Client: How does a small helical binder grip a surface that mixes short hydrophobic side chains with polar and acidic ones? My target is a RidA family protein from Streptomyces.

Target sequence: MADLTHITGQAPHLPGAVRAGDLIVTSGIVDPAIFQDVPPPSFRDQAQAALAQLLSFVTEAGGSADSVLRVEAYIGRAEDHSEWNEVYTAVWPVPGPARTTVVTSFAIPGIKIEMQAIAVRS

Starting minibinder: SEDEEALARLRRIKARILELLREHPYLLTSDEQFELTVLLVRADRVLRKRPGIVSEMSGEEAAEIERIVENAARELKAGKKRRRARRAAQ

Predicted complex (target, then binder):
């Protein structure tokens, strides 16, 4: 059976990533500043920081931006979709990962974007 | 060799970026985190290529990137970003 490797994440019960063999999956990743700042950061700030954290976890698990297979993103407002595309395409300007973005409500107040990825070791 | 030295520098840059992003994310601005992420992606792309093709990043570019990373680390030590985190915690 494949052994699991857990990358320390944003909370004790939310690993940054879990690896089994070559497969890497992340938890839902948010801008860590939402737990520190009194007013929530802007959408753009949250998208940039969450993507930075996401890729740091994938990288620590043995992957890279180019070995990300899929990105799932959850945004609080449809009008933020174009700004998310700007942040996203700065990392993946080519075809990039398989992708889903949906509008949703969040369990924690202040979150404007949350994201997760499936990647492989590279 | 020159390629081996470039690869070693890129590995140090990658490791340093990961330290900054993992250890003190609250103390970096979103722009700093994103700039470091773009640099991480660039370094990874070079590191995965065959050794004979490694020099996409010049020695001058690698040195400049290393300065950017170390300046960010110094700002964190000087407490400029920690003051924002402490204010939010109080």
């Amino acid at each position: 059976m494949a052994d699991l490797t857990h990358i320390t994440g944003q909370a004790p019960h939310l690993p940054g990533a879990v690896r089994a063999g070559d497969l890497i999956v992340t938890s839902g990743i948010v801008d860590p500043a939402i737990f520190q700042d009194v007013p929530p950061p802007s959408f753009r700030d949250q998208a940039q920081a969450a993507l930075a954290q996401l890729l740091s976890f994938v990288t620590e698990a043995g992957g890279s931006a180019d070995s990300v297979l899929r990105v799932e993103a959850y945004i609080g407002r449809a009008e933020d979709h174009s700004e998310w595309n700007e942040v996203y395409t700065a990392v993946w300007p080519v075809p990039g990962p398989a992708r889903t973005t949906v509008v949703t409500s969040f369990a924690i107040p202040g979150i404007k974007i949350e994201m997760q990825a499936i990647a492989v070791r590279s | 060799s020159e390629d081996e030295e470039a690869l070693a520098r890129l590995r140090r840059i990658k490791a340093r970026i990961l330290e900054l992003l993992r250890e003190h994310p609250y103390l970096l601005t979103s722009d700093e985190q994103f700039e470091l992420t773009v640099l991480l992606v660039r370094a990874d792309r070079v590191l995965r290529k065959r050794p004979g093709i490694v020099s996409e990043m010049s020695g001058e570019e690698a040195a400049e990137i290393e300065r950017i990373v170390e300046n960010a680390a110094r700002e964190l030590k000087a407490g400029k970003k920690r003051r924002r985190a402490r204010r939010a915690a109080q």

Consultant: It has to cover the greasy patches while giving buried polar groups a partner. Initially, the binder's first helix meets target Pro32 and the stretch from Gln53 to Glu60, while its second runs from target Asp45 to Asp66. Every structure and binding effect discussed here is predicted by computation, not measured.

Client: What does the binder gain or lose from Asp31Leu + Thr37Arg?

Consultant: Predicted affinity is far lower, and no reliable binding mode emerges. In the second helix, Asp31 only grazes target Gln48, while Thr37 rests against target Ala52 and Leu55. A long, charged arginine may fit that nonpolar spot poorly, but the edits are not separated.

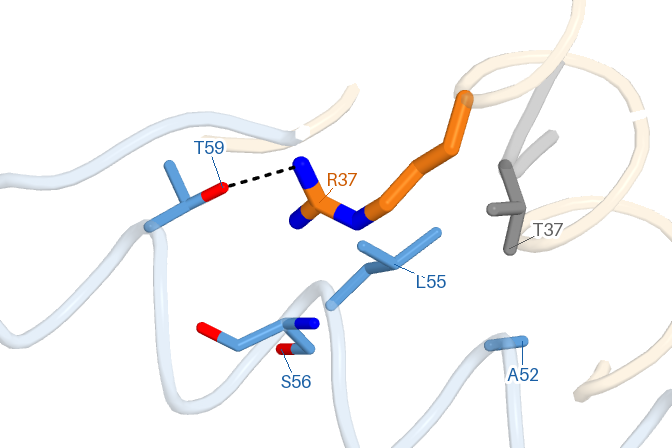
Thr37Arg is shown with target Ala52, Leu55, Ser56 and Thr59, with the old side chain gray, the new one orange and the target blue. Each close-up shows one of several predicted models, with close polar atoms joined by dashes; the text goes by what most predictions agree on, which may be fewer bonds.

Client: And Leu18Gln + Ser30Lys + Thr37Tyr + Arg48His?

Consultant: This candidate is predicted to be severely damaging, with no dependable placement. It alters binder Leu18's contact with target Ser56 and Thr59, Ser30's hydrogen bonds to target Asp45 and Gln48, Thr37's nonpolar seat, and Arg48's salt bridge to target Asp66. Any of these could matter.

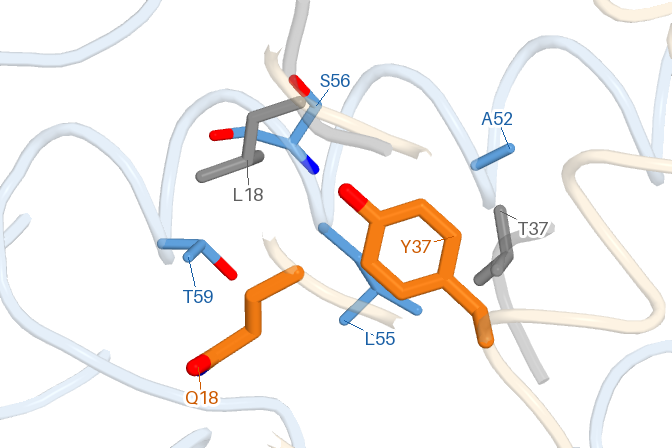
Thr37Tyr and Leu18Gln appear with target Ala52, Leu55, Ser56 and Thr59.

Client: What about Leu76Val alone?

Consultant: It is predicted to be tolerated. Neither side chain at this third-helix position engages the target consistently. Binder Pro25 picks up target Gln53, but the starting design remains the running best.

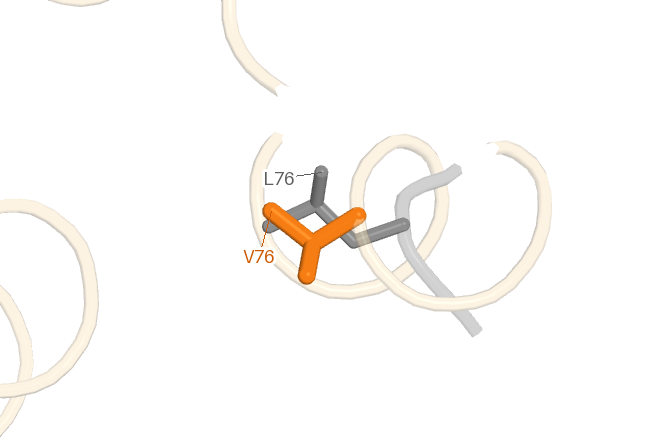
Leu76Val is shown with no target residue near enough to draw.

Client: How does Tyr26Gln + Phe34Leu fare?

Consultant: Predicted affinity is essentially unchanged, so neither edit is kept. Gln26 gives up the tyrosine's contacts with target Pro32 and Gln36. The smaller Leu34 retains target Gln48 and Ala90 but loses Val87 and Val91. New contacts, including a hydrogen bond from binder Asp31 to target Gln48, may compensate.

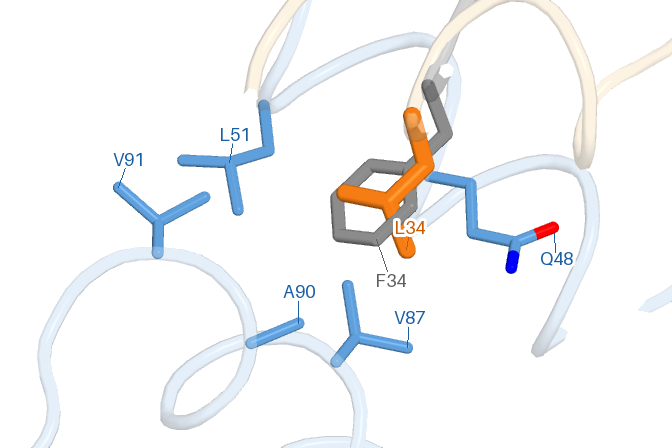
Phe34Leu appears with target Gln48, Leu51, Val87, Ala90 and Val91.

Client: Suppose the candidate is Gln33Asn + Arg45Tyr.

Consultant: The modelled interaction gets much weaker, and the binder's position becomes uncertain. Binder Gln33 hydrogen-bonds to target Gln53, which the shorter asparagine may not reach. Binder Arg45 pairs with target Asp66 and bonds to the backbone of Val91; tyrosine cannot supply that positive charge.

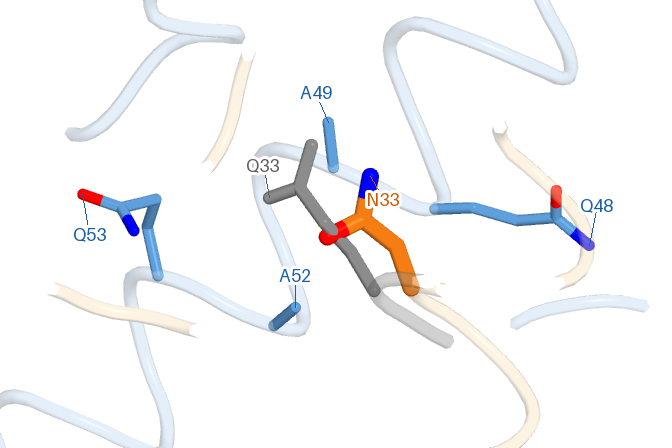
Gln33Asn is drawn with target Gln48, Ala49, Ala52 and Gln53.

Client: What happens with Arg16Lys + Leu47Ile + Val54Asn + Ala72Leu?

Consultant: The set is predicted to improve binding and becomes the running best. These positions, spread over three helices and a loop, make no lasting target contact before or after. Binder Tyr26 adds target Ala33, but the contacts do little to explain the gain.

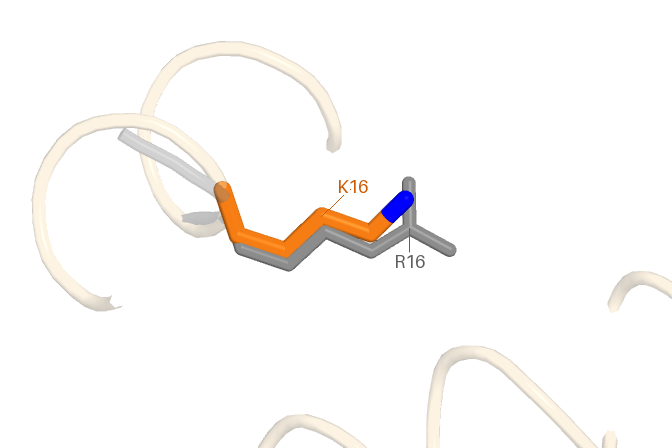
Arg16Lys is shown with no target residue within drawing range.

Client: On that background, what does Tyr26Leu do?

Consultant: Predicted affinity is higher, and the edit is carried forward. At this first-helix position, leucine keeps the tyrosine's contacts with target Pro32, Ala33 and Gln36, while giving up a hydrogen bond to the Pro32 backbone. A compact aliphatic group presumably fits this largely nonpolar patch well enough to outweigh that loss.

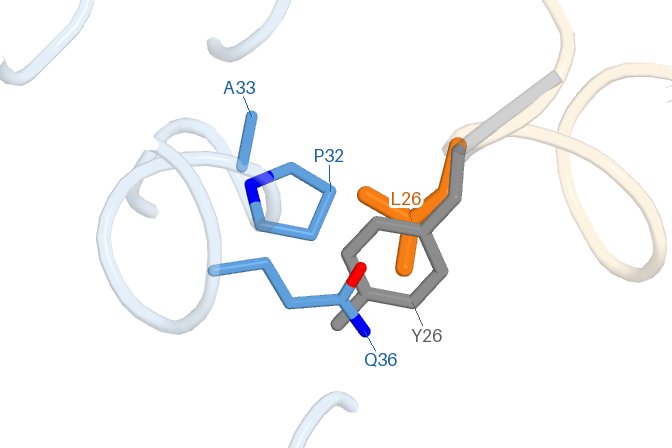
Tyr26Leu appears with target Pro32, Ala33 and Gln36.

Client: And Glu2Leu + Leu76Val?

Consultant: Together they are predicted to boost binding, so both join the running best. Neither the N-terminal position nor the third-helix one holds the target. Elsewhere, binder Asp31 gains a salt bridge to target Arg44 and binder Ile53 meets target Asp66, while binder Asp44 leaves target Ser64. The effect seems indirect. Leu76Val was neutral earlier, but on a different background, so Glu2Leu cannot take sole credit.

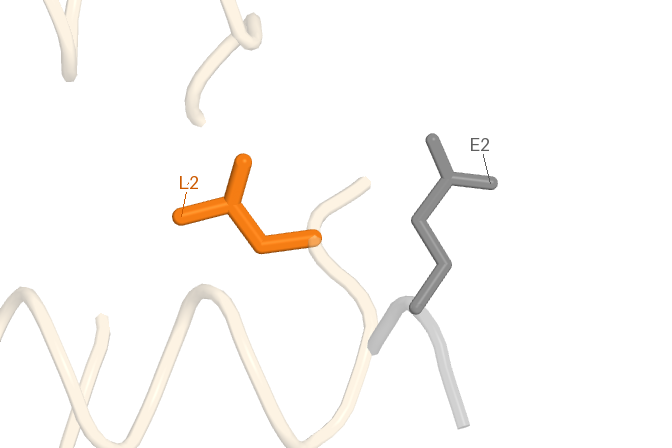
Glu2Leu is shown with the old binder superimposed on the new pose and no target residue close enough to draw.

Client: How about Leu18Glu + Arg22Met + Leu26Ala + Arg84Gln?

Consultant: That is predicted to impair binding greatly. Binder Glu18 and Ala26 lose the leucines' target contacts, and Met22 still touches target Glu60 but cannot form a salt bridge. Loop position 84 stays uninvolved. The binder shifts, bringing its Asp31 near target Asp45 and its Asp44 near target Asp66, where like charges probably repel.

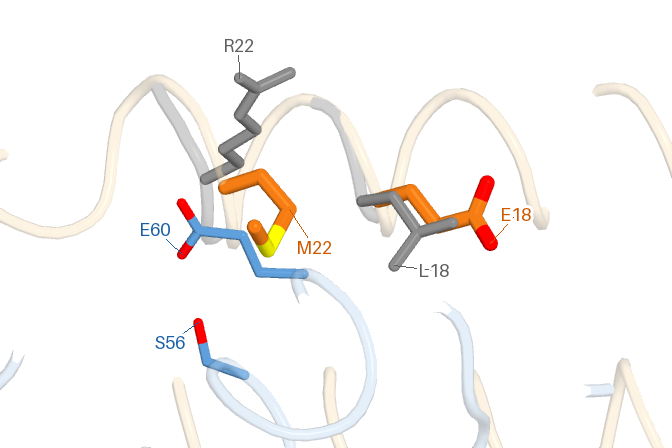
Arg22Met and Leu18Glu appear with target Ser56 and Glu60, the old binder overlaid on the new pose.

Client: What follows from Leu26Asp + Thr37Asn + Arg50Tyr + Arg84Glu?

Consultant: Predicted affinity is lower, and the binder sits differently. Asp26 lets go of the patch around target Pro32. Asn37 keeps target Leu55 but exchanges Ala52 for Ala65, and in the loop, Tyr50 meets target Pro95 where the arginine met Asp66. Position 84 again stays clear. With the whole arrangement changed, no single cause stands out.

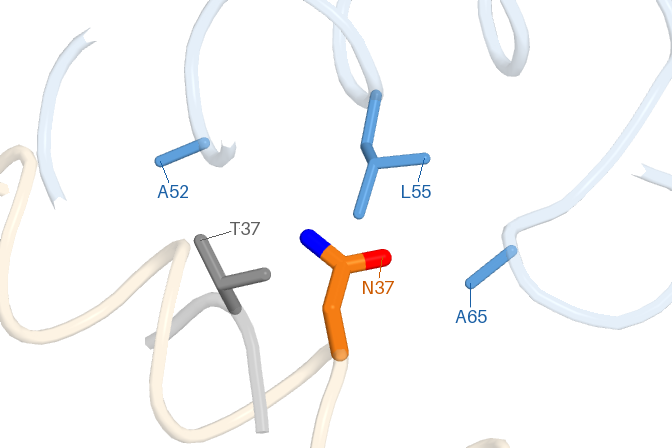
Thr37Asn is drawn with target Ala52, Leu55 and Ala65.

Client: Consider Leu26Phe + Asp31Ser + Arg45Tyr + Arg48Phe.

Consultant: These edits are predicted to diminish binding sharply. Binder Phe26 loses target Ala33, and Ser31 forfeits the salt bridge to target Arg44 and the hydrogen bond to Gln48. Tyr45 lies against target Asp66 and Pro93 without pairing charges. Phe48 touches target Ser122 but lacks the arginine's hydrogen bonds to it and to the Gly63 backbone. Ring contacts apparently cannot replace this polar network.

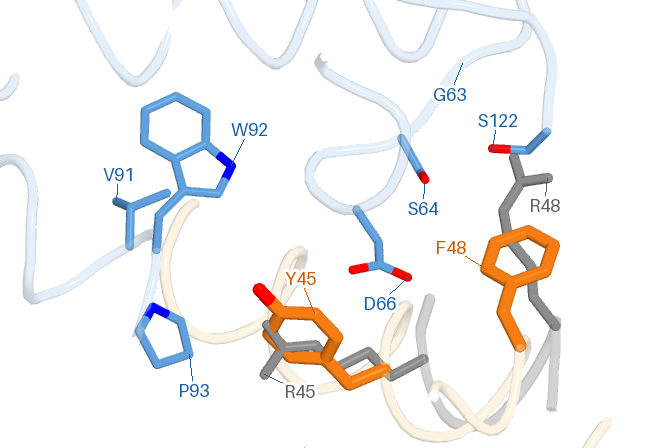
Arg48Phe and Arg45Tyr appear with target Gly63, Ser64, Asp66, Val91, Trp92, Pro93 and Ser122.

Client: And Leu21Ala + Arg22Lys + Arg45Asp + Arg87Ile?

Consultant: The modelled interaction gets far weaker, with no trustworthy arrangement. Binder Asp45 would put a negative charge beside target Asp66, a plausible culprit. However, Ala21 also trims the side chain touching target Ser56, and Lys22 changes the partner of target Glu60. Loop residue Arg87 has no regular contact to lose.

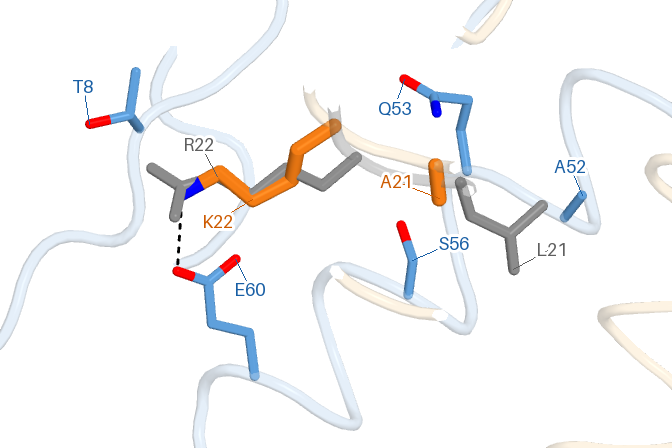
Arg22Lys and Leu21Ala are shown with target Thr8, Ala52, Gln53, Ser56 and Glu60.

Client: What about Pro25His + Arg50Lys + Ile53Val + Arg84Trp?

Consultant: This candidate is predicted to be very damaging, and the binder moves. His25 loses the proline's contacts with target Pro32 and Gln53, while binder Leu26 slips off target Gln36. In the loop, Lys50 and Val53 both release target Asp66, conservative as those edits look. Trp84 adds no contact.

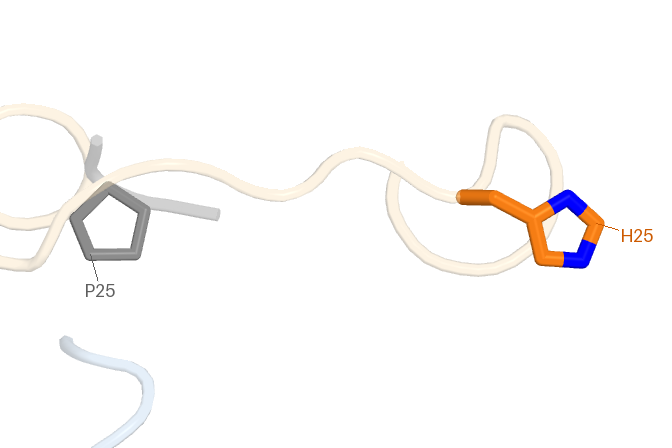
Pro25His is shown with the old binder laid over the new pose and no target residue near enough to draw.

Client: What does Pro25Gly do by itself?

Consultant: It is predicted to impair binding. Glycine loses the contacts with target Pro32 and Gln53, so this edit isolates a role for binder Pro25. Its ring probably supplies both a nonpolar surface and backbone rigidity.

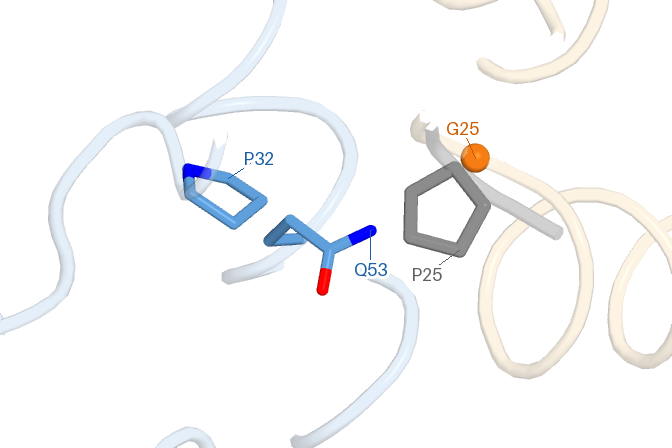
Pro25Gly appears with target Pro32 and Gln53.

Client: How does Gln33Asn + Phe34Trp + Thr37Phe + Arg45Asn compare?

Consultant: Predicted affinity is much lower, and no convincing complex forms. Binder Phe34 already lies against target Gln48, Val87, Ala90 and Val91, with Thr37 a helical turn away, so enlarging both may crowd the interface. Asn33 also shortens the side chain over target Ala49, and Asn45 removes the charge facing target Asp66.

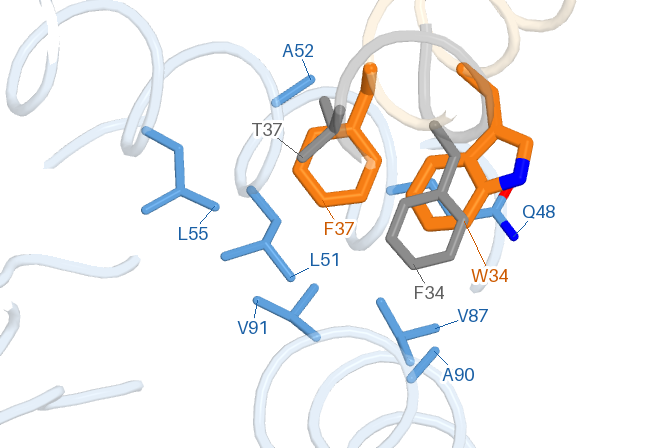
Phe34Trp and Thr37Phe are drawn with target Gln48, Leu51, Ala52, Leu55, Val87, Ala90 and Val91.

Client: And Leu18His + Leu26Met + Arg83Glu + Arg87Tyr?

Consultant: The combination is predicted to diminish binding heavily. Binder His18 keeps the leucine's partners and adds hydrogen bonds to the backbone of target Ser56 and Glu60. Met26 retains its patch, Glu83 loses a faint touch on target Gln36, and Tyr87 stays uninvolved. Yet the binder shifts: its Leu21, Pro25 and Thr37 leave target Ser56, Pro32 and Ala52, respectively. New contacts, including those with target Val91 and Ala65, apparently do not compensate.

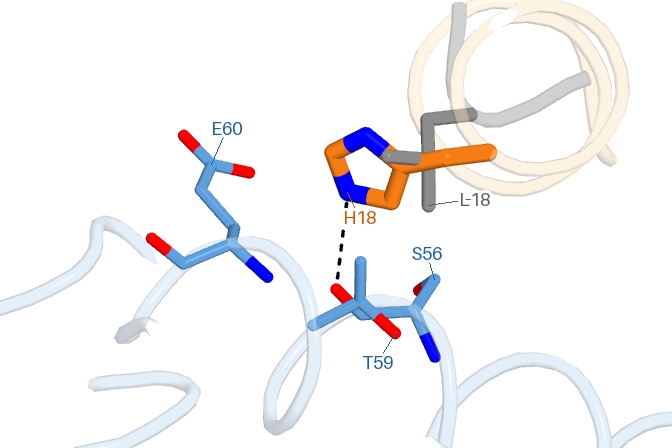
Leu18His appears with target Ser56, Thr59 and Glu60.

Client: Which design is best overall?

Consultant: The one carrying Glu2Leu + Arg16Lys + Tyr26Leu + Leu47Ile + Val54Asn + Ala72Leu + Leu76Val. Its predicted affinity is far higher than at the start, and its interface is modelled with confidence.

Final sequence: SLDEEALARLRRIKAKILELLREHPLLLTSDEQFELTVLLVRADRVIRKRPGINSEMSGEEAAEIERIVENLAREVKAGKKRRRARRAAQ

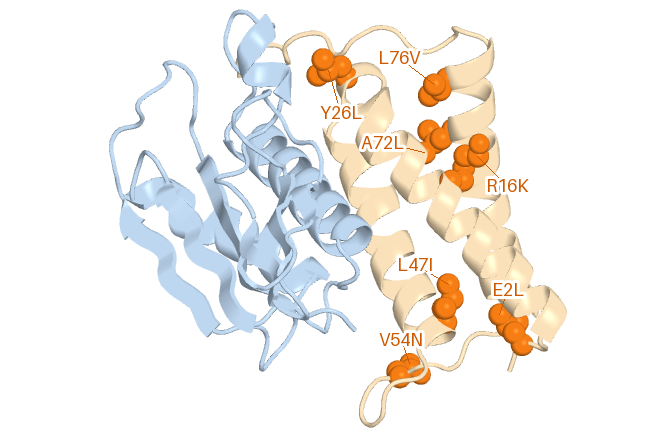
The whole final complex has the target pale blue, the binder pale orange and the side chains that differ from the start as orange spheres.

Client: So what does this target want from a binder?

Consultant: The predictions favor compact nonpolar side chains around target Pro32, with the clearest evidence for binder Pro25 and Leu26. They also favor keeping binder Leu18 and Leu21 over target Ser56, a small Thr37 against target Ala52 and Leu55, and a hydrophobic residue at binder position 34 near target Ala90, where leucine may serve as well as phenylalanine.

Around these, they favor matched polar partners: binder Arg22 for target Glu60, Arg45 for target Asp66, Asp31 for target Arg44, Ser30 for target Asp45 and Gln48, and Arg48 for target Gly63 and Ser122. That evidence comes from combined edits, as do the warnings against bulk at binder position 37, acids facing acids, and trading arginines for aromatic rings. Above all, the predictions favor preserving the fit of both helices, with any new contact weighed against those it displaces.